Designing a nanobody against a Nudix hydrolase domain

The target is a Nudix hydrolase domain-containing protein from the Microgenomates group.

Target sequence: MHDTKKVAVCVIFDDFGRILLQRPSDLKNFGEYQMAWYPPTGHVKEGETIEQALVREAYEELNIIIKPVELISEWEQDVPGEIAYWWKCRIIGGEIMDGEEIGEHRYFTLDEAKKIKMWPAEKKFFQKFFWKKTE

Starting nanobody, numbered sequentially along the chain: EVQLAESGGGLVEPGGSLRLSCAASGRTFRDLFMGWGRQAPGKQRELVATISFGGNTDYVDSVKGRFTISRDNAKNTVYLQMNSLKPEDTAVYYCNALRLSAFKLTLLSWGQGTQVTVSS

Structure prediction before any mutation:
Amino acid sequence: MHDTKKVAVCVIFDDFGRILLQRPSDLKNFGEYQMAWYPPTGHVKEGETIEQALVREAYEELNIIIKPVELISEWEQDVPGEIAYWWKCRIIGGEIMDGEEIGEHRYFTLDEAKKIKMWPAEKKFFQKFFWKKTE
Amino acid sequence: EVQLAESGGGLVEPGGSLRLSCAASGRTFRDLFMGWGRQAPGKQRELVATISFGGNTDYVDSVKGRFTISRDNAKNTVYLQMNSLKPEDTAVYYCNALRLSAFKLTLLSWGQGTQVTVSS
């Protein structure tokens, strides 16, 4: 029996309805190939709640302090055995800057997000929760 | 943890085709993204194509429509079909293995490489 690996995902919208996404900086191993954009995220550690993981990952990746607000949905990842927990979060402190792993962060309108590279499971999440007007 | 062996390189005229193969050894092949990169003389190595464990593919723009990556999970093998080859495709081609976890794609290893030369 393998435990399901839990991933915490921070959904942060600004006052204009733009979502905060990030992309890793390590392009030297990939040349011109671009990595997908994704929200602040990471594995939930043993002994950690999902909310604790959200707060820790937002701080580590972007130097922000967030408050988890509500679970949007759990979601199967592209990787077998990973379940993502997509949480609406709010920035309550800190100053956004890229950490060692993150090369770039950016706010995207939801229409802009349709044009950037995303992982397939992530794109399906956006299709269900962000790109449909009734959702 | 993953060992990779490429084959199928060679000399070909412009407009020609080659098919590269990469045999992988390791029990995690089915859980990995596989890919092909290339390094031309004097240049940095670049990733040219990837294929997920579920068969989704991605390519750099310079090879789209000309190169096709595929995998055979039963044989632990990934392929690169290269058509309409150009002199600028000349490079050592490397197979690679990547892990996707928590949205991050991480390089695990490169193979030894196989030379592709496109010349008259």

All structures and outcomes here are computed rather than measured, so real binding may differ.

1. What happens when the binder's CDR3 takes Leu98 to Phe and Leu100 to Met? The modelled interface improves, and this mutant becomes the baseline. Position 98 still rests against target Phe30, and position 100 against target Val79 and Trp119. With the partners unchanged, ring-to-ring packing or methionine's flexibility may give a closer fit.

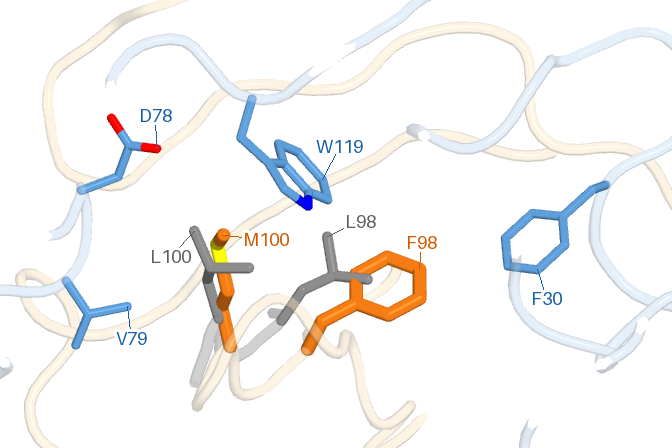
Leu98 to Phe and Leu100 to Met near target Phe30, Val79 and Trp119, with old side chains gray, new ones orange and target residues blue. The close-ups each come from a single predicted structure, whose polar contacts are dashed; a bond that most other predictions lack is treated as absent in the text.

2. How do Lys104 to Arg and Leu105 to Val, both in CDR3, fare? Predicted affinity falls. Arginine keeps lysine's salt bridge to target Glu101 but loses the one to Glu61 and the packing on Tyr38. Valine stays on target Trp119 while trading Met35 for Phe30. Even conservative swaps can change a residue's partners.

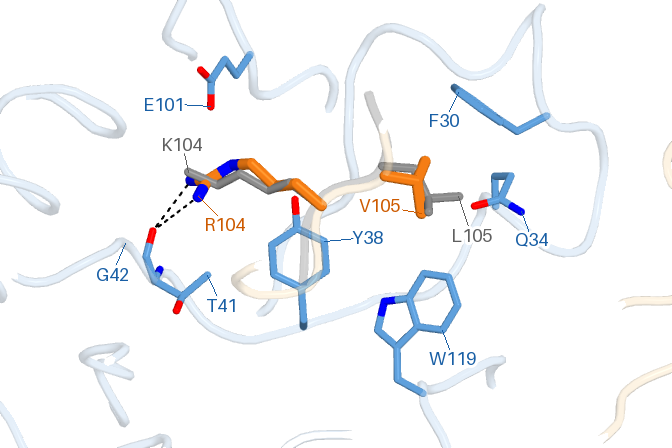
Lys104 to Arg and Leu105 to Val among target Phe30, Tyr38, Glu101 and Trp119.

3. What follows from Thr50 to Lys in CDR2 with Phe103 to Ala in CDR3? The predicted loss is large, and the binder cannot be placed reliably. Thr50 hydrogen-bonds to target Tyr33 in the baseline, while Phe103 fills a pocket lined by target Val9, Tyr38, Thr41, Gln77 and Trp119. Alanine would leave that pocket mostly empty, though the lysine may also contribute.

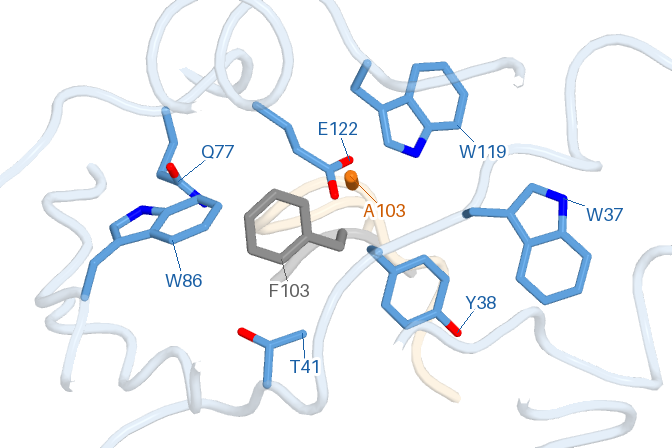
Phe103 to Ala amid target Tyr38, Thr41, Gln77 and Trp119.

4. What about Asp58 to Asn in CDR2 with Phe103 to Leu? This mutant is a poorer predicted binder. Neutral asparagine reduces a salt bridge with target Lys117 to a hydrogen bond. Leucine keeps most of the pocket contacts but misses target Gln77. Either change could be responsible.

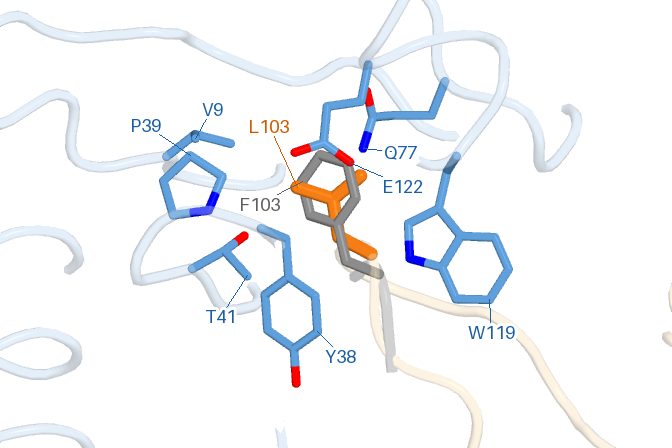
Phe103 to Leu beside target Val9, Tyr38, Gln77 and Trp119.

5. How does the binder respond to Phe53 to Pro in CDR2 and Lys104 to Ile? Predicted affinity rises, making this the baseline. Proline gives up most of the packing on target Asp78, Val79 and Pro80, and isoleucine forfeits the salt bridges to target Glu61 and Glu101. However, the binder's CDR1 residues Asp31 and Phe33 now cover that Asp78 to Pro80 loop, perhaps because proline leaves them room.

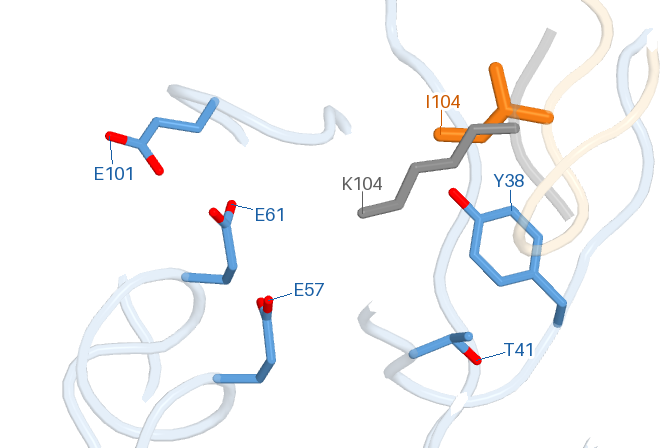
Lys104 to Ile near target Tyr38, Glu61 and Glu101.

6. What is the effect of Phe98 to Leu together with Phe103 to Leu? The modelled interface deteriorates sharply. Leu98 loses hold of target Phe30, and Leu103 misses target Val9, Gln77 and Glu122. Shrinking two aromatic contacts at once probably compounds the cost.

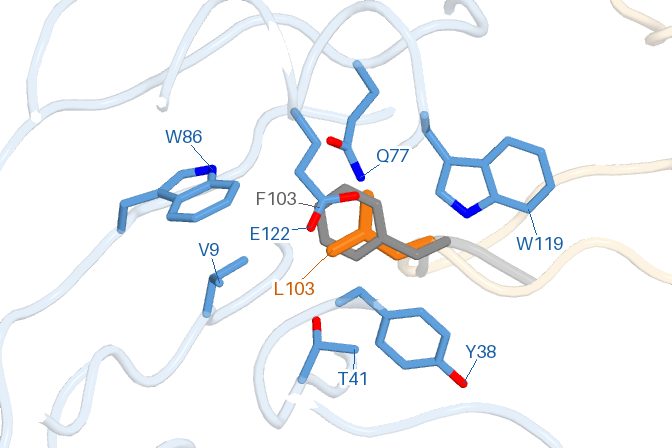
Phe103 to Leu among target Val9, Tyr38, Gln77 and Glu122.

7. What comes of Phe33 to Tyr, Asp58 to Trp, Phe103 to Ser and Ile104 to Tyr, spanning all three CDRs? Predicted affinity falls steeply, and no dependable binding orientation emerges. Tryptophan cannot form the salt bridge to target Lys117, and small, polar serine is a poor match for the pocket by target Trp119. Four simultaneous swaps leave the cause uncertain.

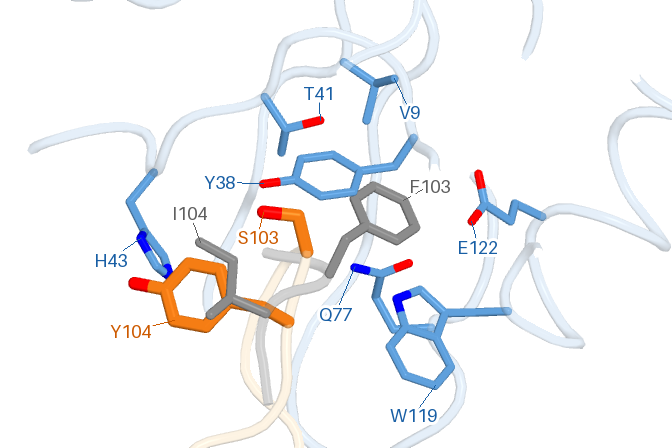
Phe103 to Ser and Ile104 to Tyr, overlaid on the baseline pose near target Tyr38, Thr41 and Trp119.

8. And Asp31 to Glu in CDR1, paired with Phe103 to Leu? The result is a predicted loss. Glutamate keeps both the charge and the contact with target Pro80, whereas leucine drops target Gln77 and Glu122. That suggests, without proving, that the pocket prefers the larger, flat ring.

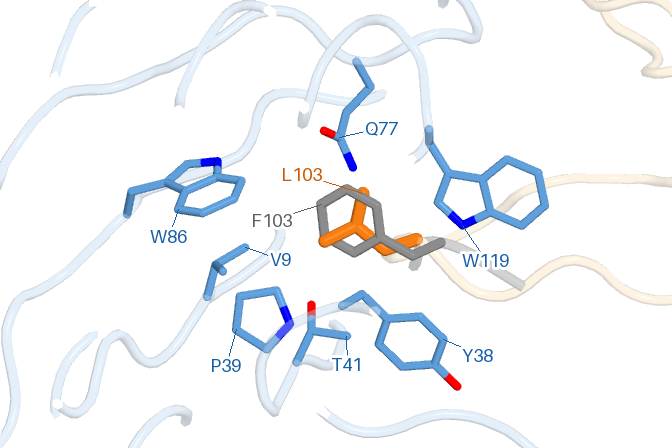
Phe103 to Leu with target Val9, Tyr38, Thr41 and Gln77.

9. Where do Phe98 to Met and Met100 to Leu lead? They give a poorer predicted binder. Met98 still meets target Phe30, and Leu100 adds target Val79 to its Trp119 contact, but the binder's Asp31 and Phe33 lose target Pro80 and Asp78, respectively. As in mutant 1, the Phe98 and Met100 pairing comes out ahead.

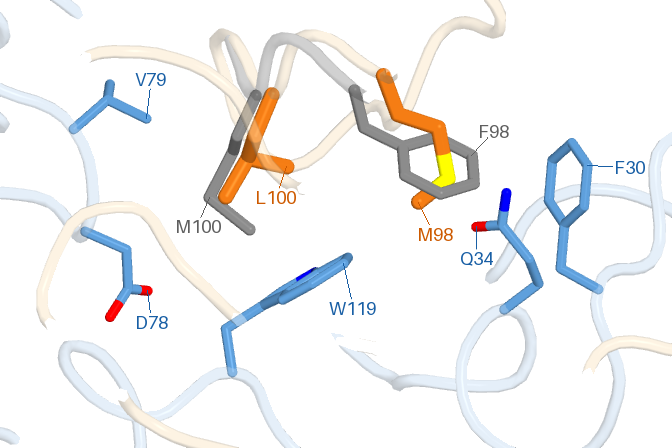
Phe98 to Met and Met100 to Leu near target Phe30, Val79 and Trp119.

10. What do Phe33 to Tyr, Thr50 to Leu, Asp58 to Ile and Phe98 to Gly do together? The modelled interface deteriorates. Tyr33 of the binder gains a hydrogen bond to target Asp78, but the binder shifts. Leu50 and Ile58 move onto target Trp119, abandoning polar bonds to target Tyr33 and Lys117, and glycine has no side chain to offer target Phe30. The new hydrophobic contacts apparently do not compensate.

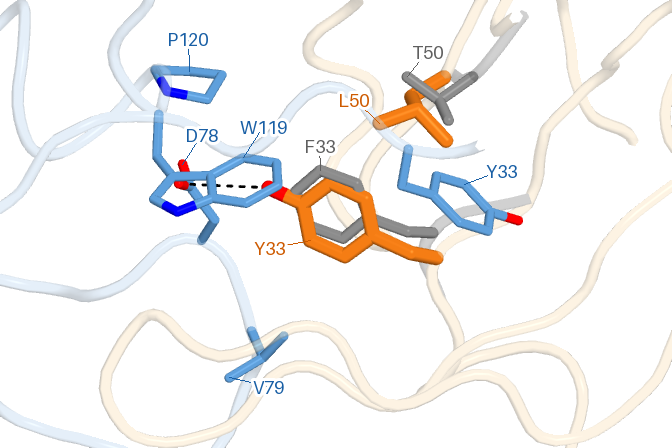
Phe33 to Tyr and Thr50 to Leu near target Tyr33, Asp78 and Trp119.

11. How do Thr50 to Tyr and Met100 to Asn fare? Predicted affinity falls. The binder sits differently, with bulky Tyr50 on target Trp119 and neither position 50 nor Asp58 hydrogen-bonding to target Tyr33. Asn100 still touches target Trp119, but a polar amide probably suits that ring less well than methionine does.

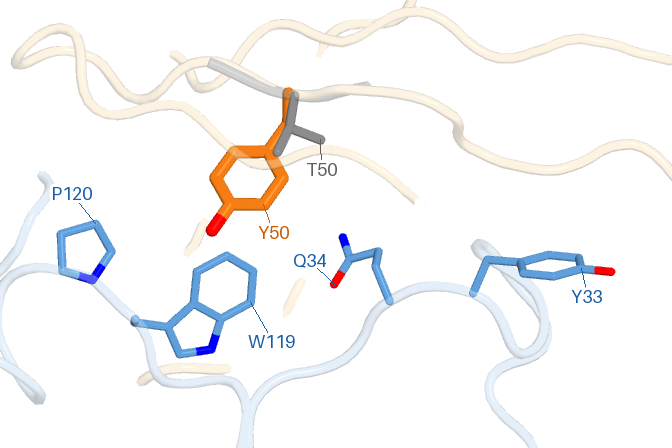
Thr50 to Tyr near target Tyr33, Trp119 and Pro120.

12. What happens with Phe33 to Ile and Pro53 to Asn? A large predicted loss follows. Neither new residue keeps a stable contact, and the binder's Asp31 leaves target Pro80. Phe33 spans target Asp78, Val79 and Trp119 in the baseline, a reach that shorter, branched isoleucine seems to lack.

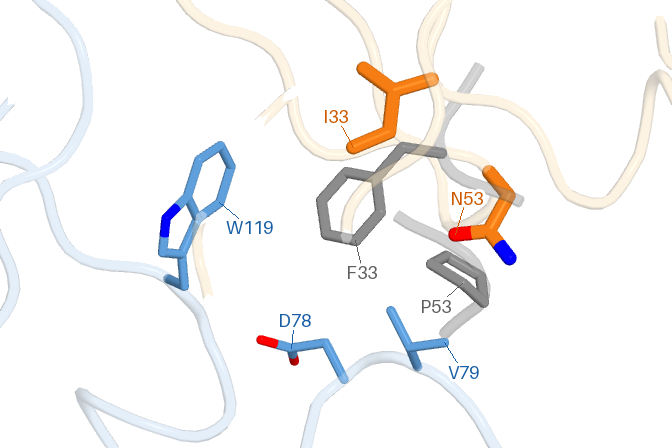
Phe33 to Ile and Pro53 to Asn near target Asp78, Val79 and Trp119.

13. What about Phe33 to Leu with Ala102 to Leu in CDR3? This mutant is a much poorer predicted binder. Leu33 keeps target Trp119 but loses Asp78 and Val79. Leu102 adds packing on target Val7, Thr41, Gly42 and His43, yet the binder loses its hold on target Pro80 and a hydrogen bond to target Tyr33. The added bulk may displace it.

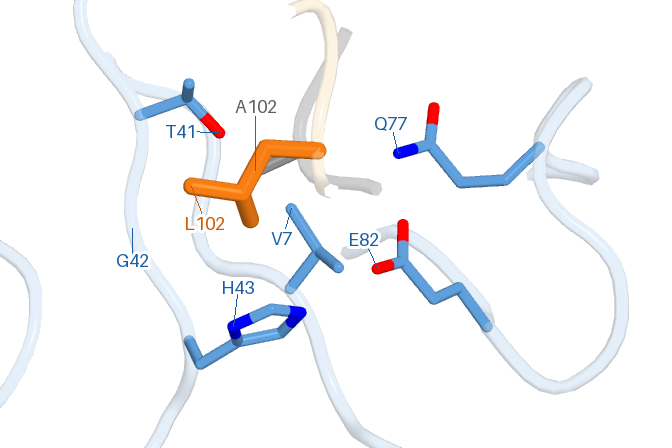
Ala102 to Leu beside target Val7, Thr41, Gly42 and His43.

14. What results from Arg30 to Ser in CDR1, Asn56 to Asp in CDR2, and Ala102 to Gly and Leu108 to Ala in CDR3? A predicted gain makes this the baseline. Positions 30 and 108 make no lasting contact before or after, and position 56 stays on target Pro120. Gly102 keeps the backbone hydrogen bond to target Glu82 and adds one to Gln77, while the binder's Phe103 reaches target Trp86 and Ile104 reaches target Pro24. Glycine may let the loop settle more closely, although Ser101 and Asp58 lose hydrogen bonds and no swap is tested alone.

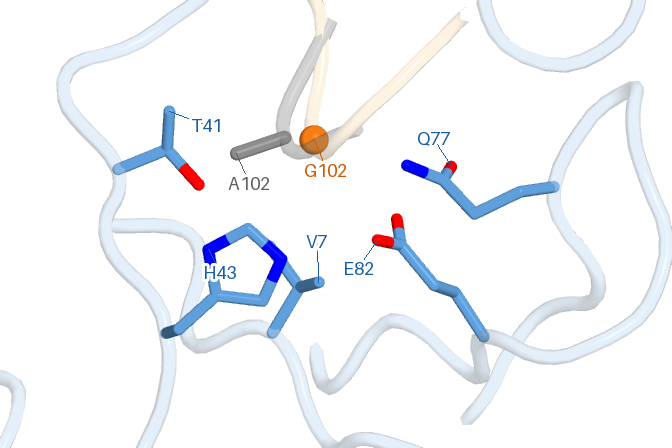
Ala102 to Gly near target Thr41, Gln77 and Glu82.

15. What is the effect of Asp31 to Thr and Pro53 to Phe? Predicted affinity drops sharply. Phe53 reclaims target Asp78, Val79 and Pro80, but Thr31 loses Pro80 and the binder's Phe33 loses Asp78 and Val79. This mirrors mutant 5 and suggests that the two rings compete for one surface.

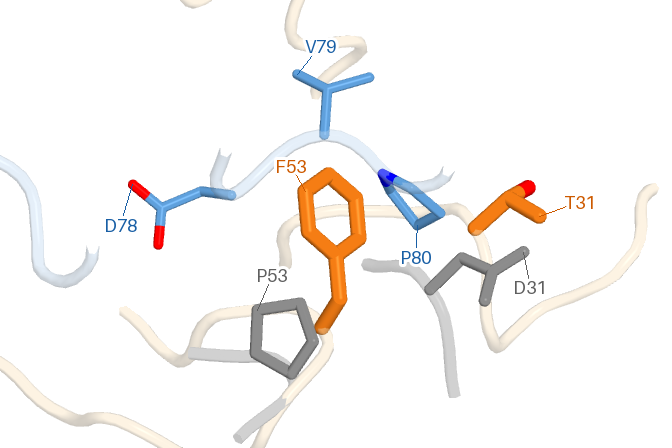
Asp31 to Thr and Pro53 to Phe beside target Asp78, Val79 and Pro80.

16. How do Phe33 to Tyr and, in CDR3, Asn96 to Leu fare? The modelled interface deteriorates. Leu96 creates a contact with target Phe30, but the new tyrosine keeps only target Trp119, losing Asp78, Val79 and Pro120. Its hydroxyl may be awkward here, though mutant 10 accommodates it in a shifted position.

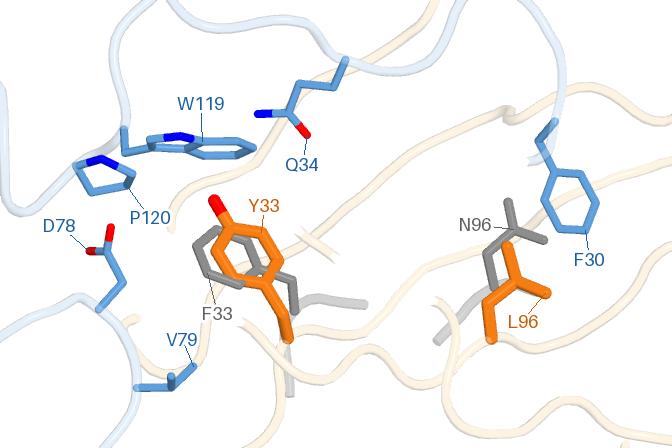
Phe33 to Tyr and Asn96 to Leu near target Phe30, Val79 and Trp119.

17. What comes of Asp31 to Leu with the CDR3 swaps Phe103 to Tyr, Ile104 to Val and Leu107 to Ile? The outcome is a predicted loss. Positions 31 and 107 keep target Pro80 and Phe30, respectively. Tyr103 hydrogen-bonds to target Gln77 and Trp86 but loses packing on Trp86 and Glu122, while smaller Val104 loses target Pro24 and only grazes Tyr38. The new bonds may not repay the lost packing and the burial of a hydroxyl.

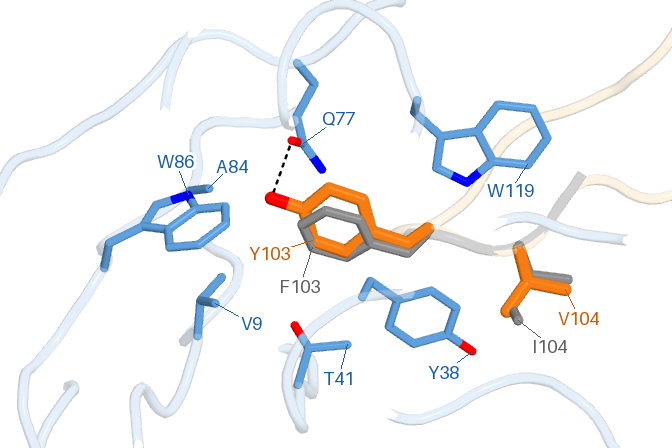
Phe103 to Tyr and Ile104 to Val among target Tyr38, Gln77 and Trp86.

Mutant 14, which also carries the swaps of mutants 1 and 5, is the best design and a far better predicted binder than the start.

Final sequence: EVQLAESGGGLVEPGGSLRLSCAASGRTFSDLFMGWGRQAPGKQRELVATISPGGDTDYVDSVKGRFTISRDNAKNTVYLQMNSLKPEDTAVYYCNAFRMSGFILTLASWGQGTQVTVSS

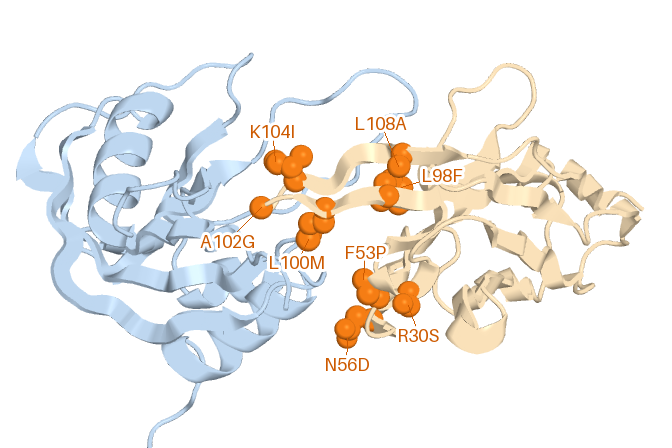
The final complex, with the target pale blue, the binder pale orange and side chains that differ from the start as orange spheres.

Although swaps are never tested singly, the predictions favor two phenylalanine anchors on the binder: Phe103 in the pocket formed by target Val9, Tyr38, Thr41, Trp86 and Trp119, and Phe33 across target Asp78, Val79, Trp119 and Pro120. Every mutant that replaces either fares worse.

Around these anchors, they favor glycine at 102 for backbone bonds to target Gln77 and Glu82, hydrophobic Met100 and Leu105 on target Trp119, Ile104 on target Pro24 and Tyr38, and acidic Asp58 opposite target Lys117. Compact Pro53 appears to leave target Pro80 open to Asp31. Phe98 and Thr50 also seem worth keeping, though neither is a steady contact in the final model. The predictions argue against bulk at 50, 53 or 102, and against gaining contacts at the anchors' expense.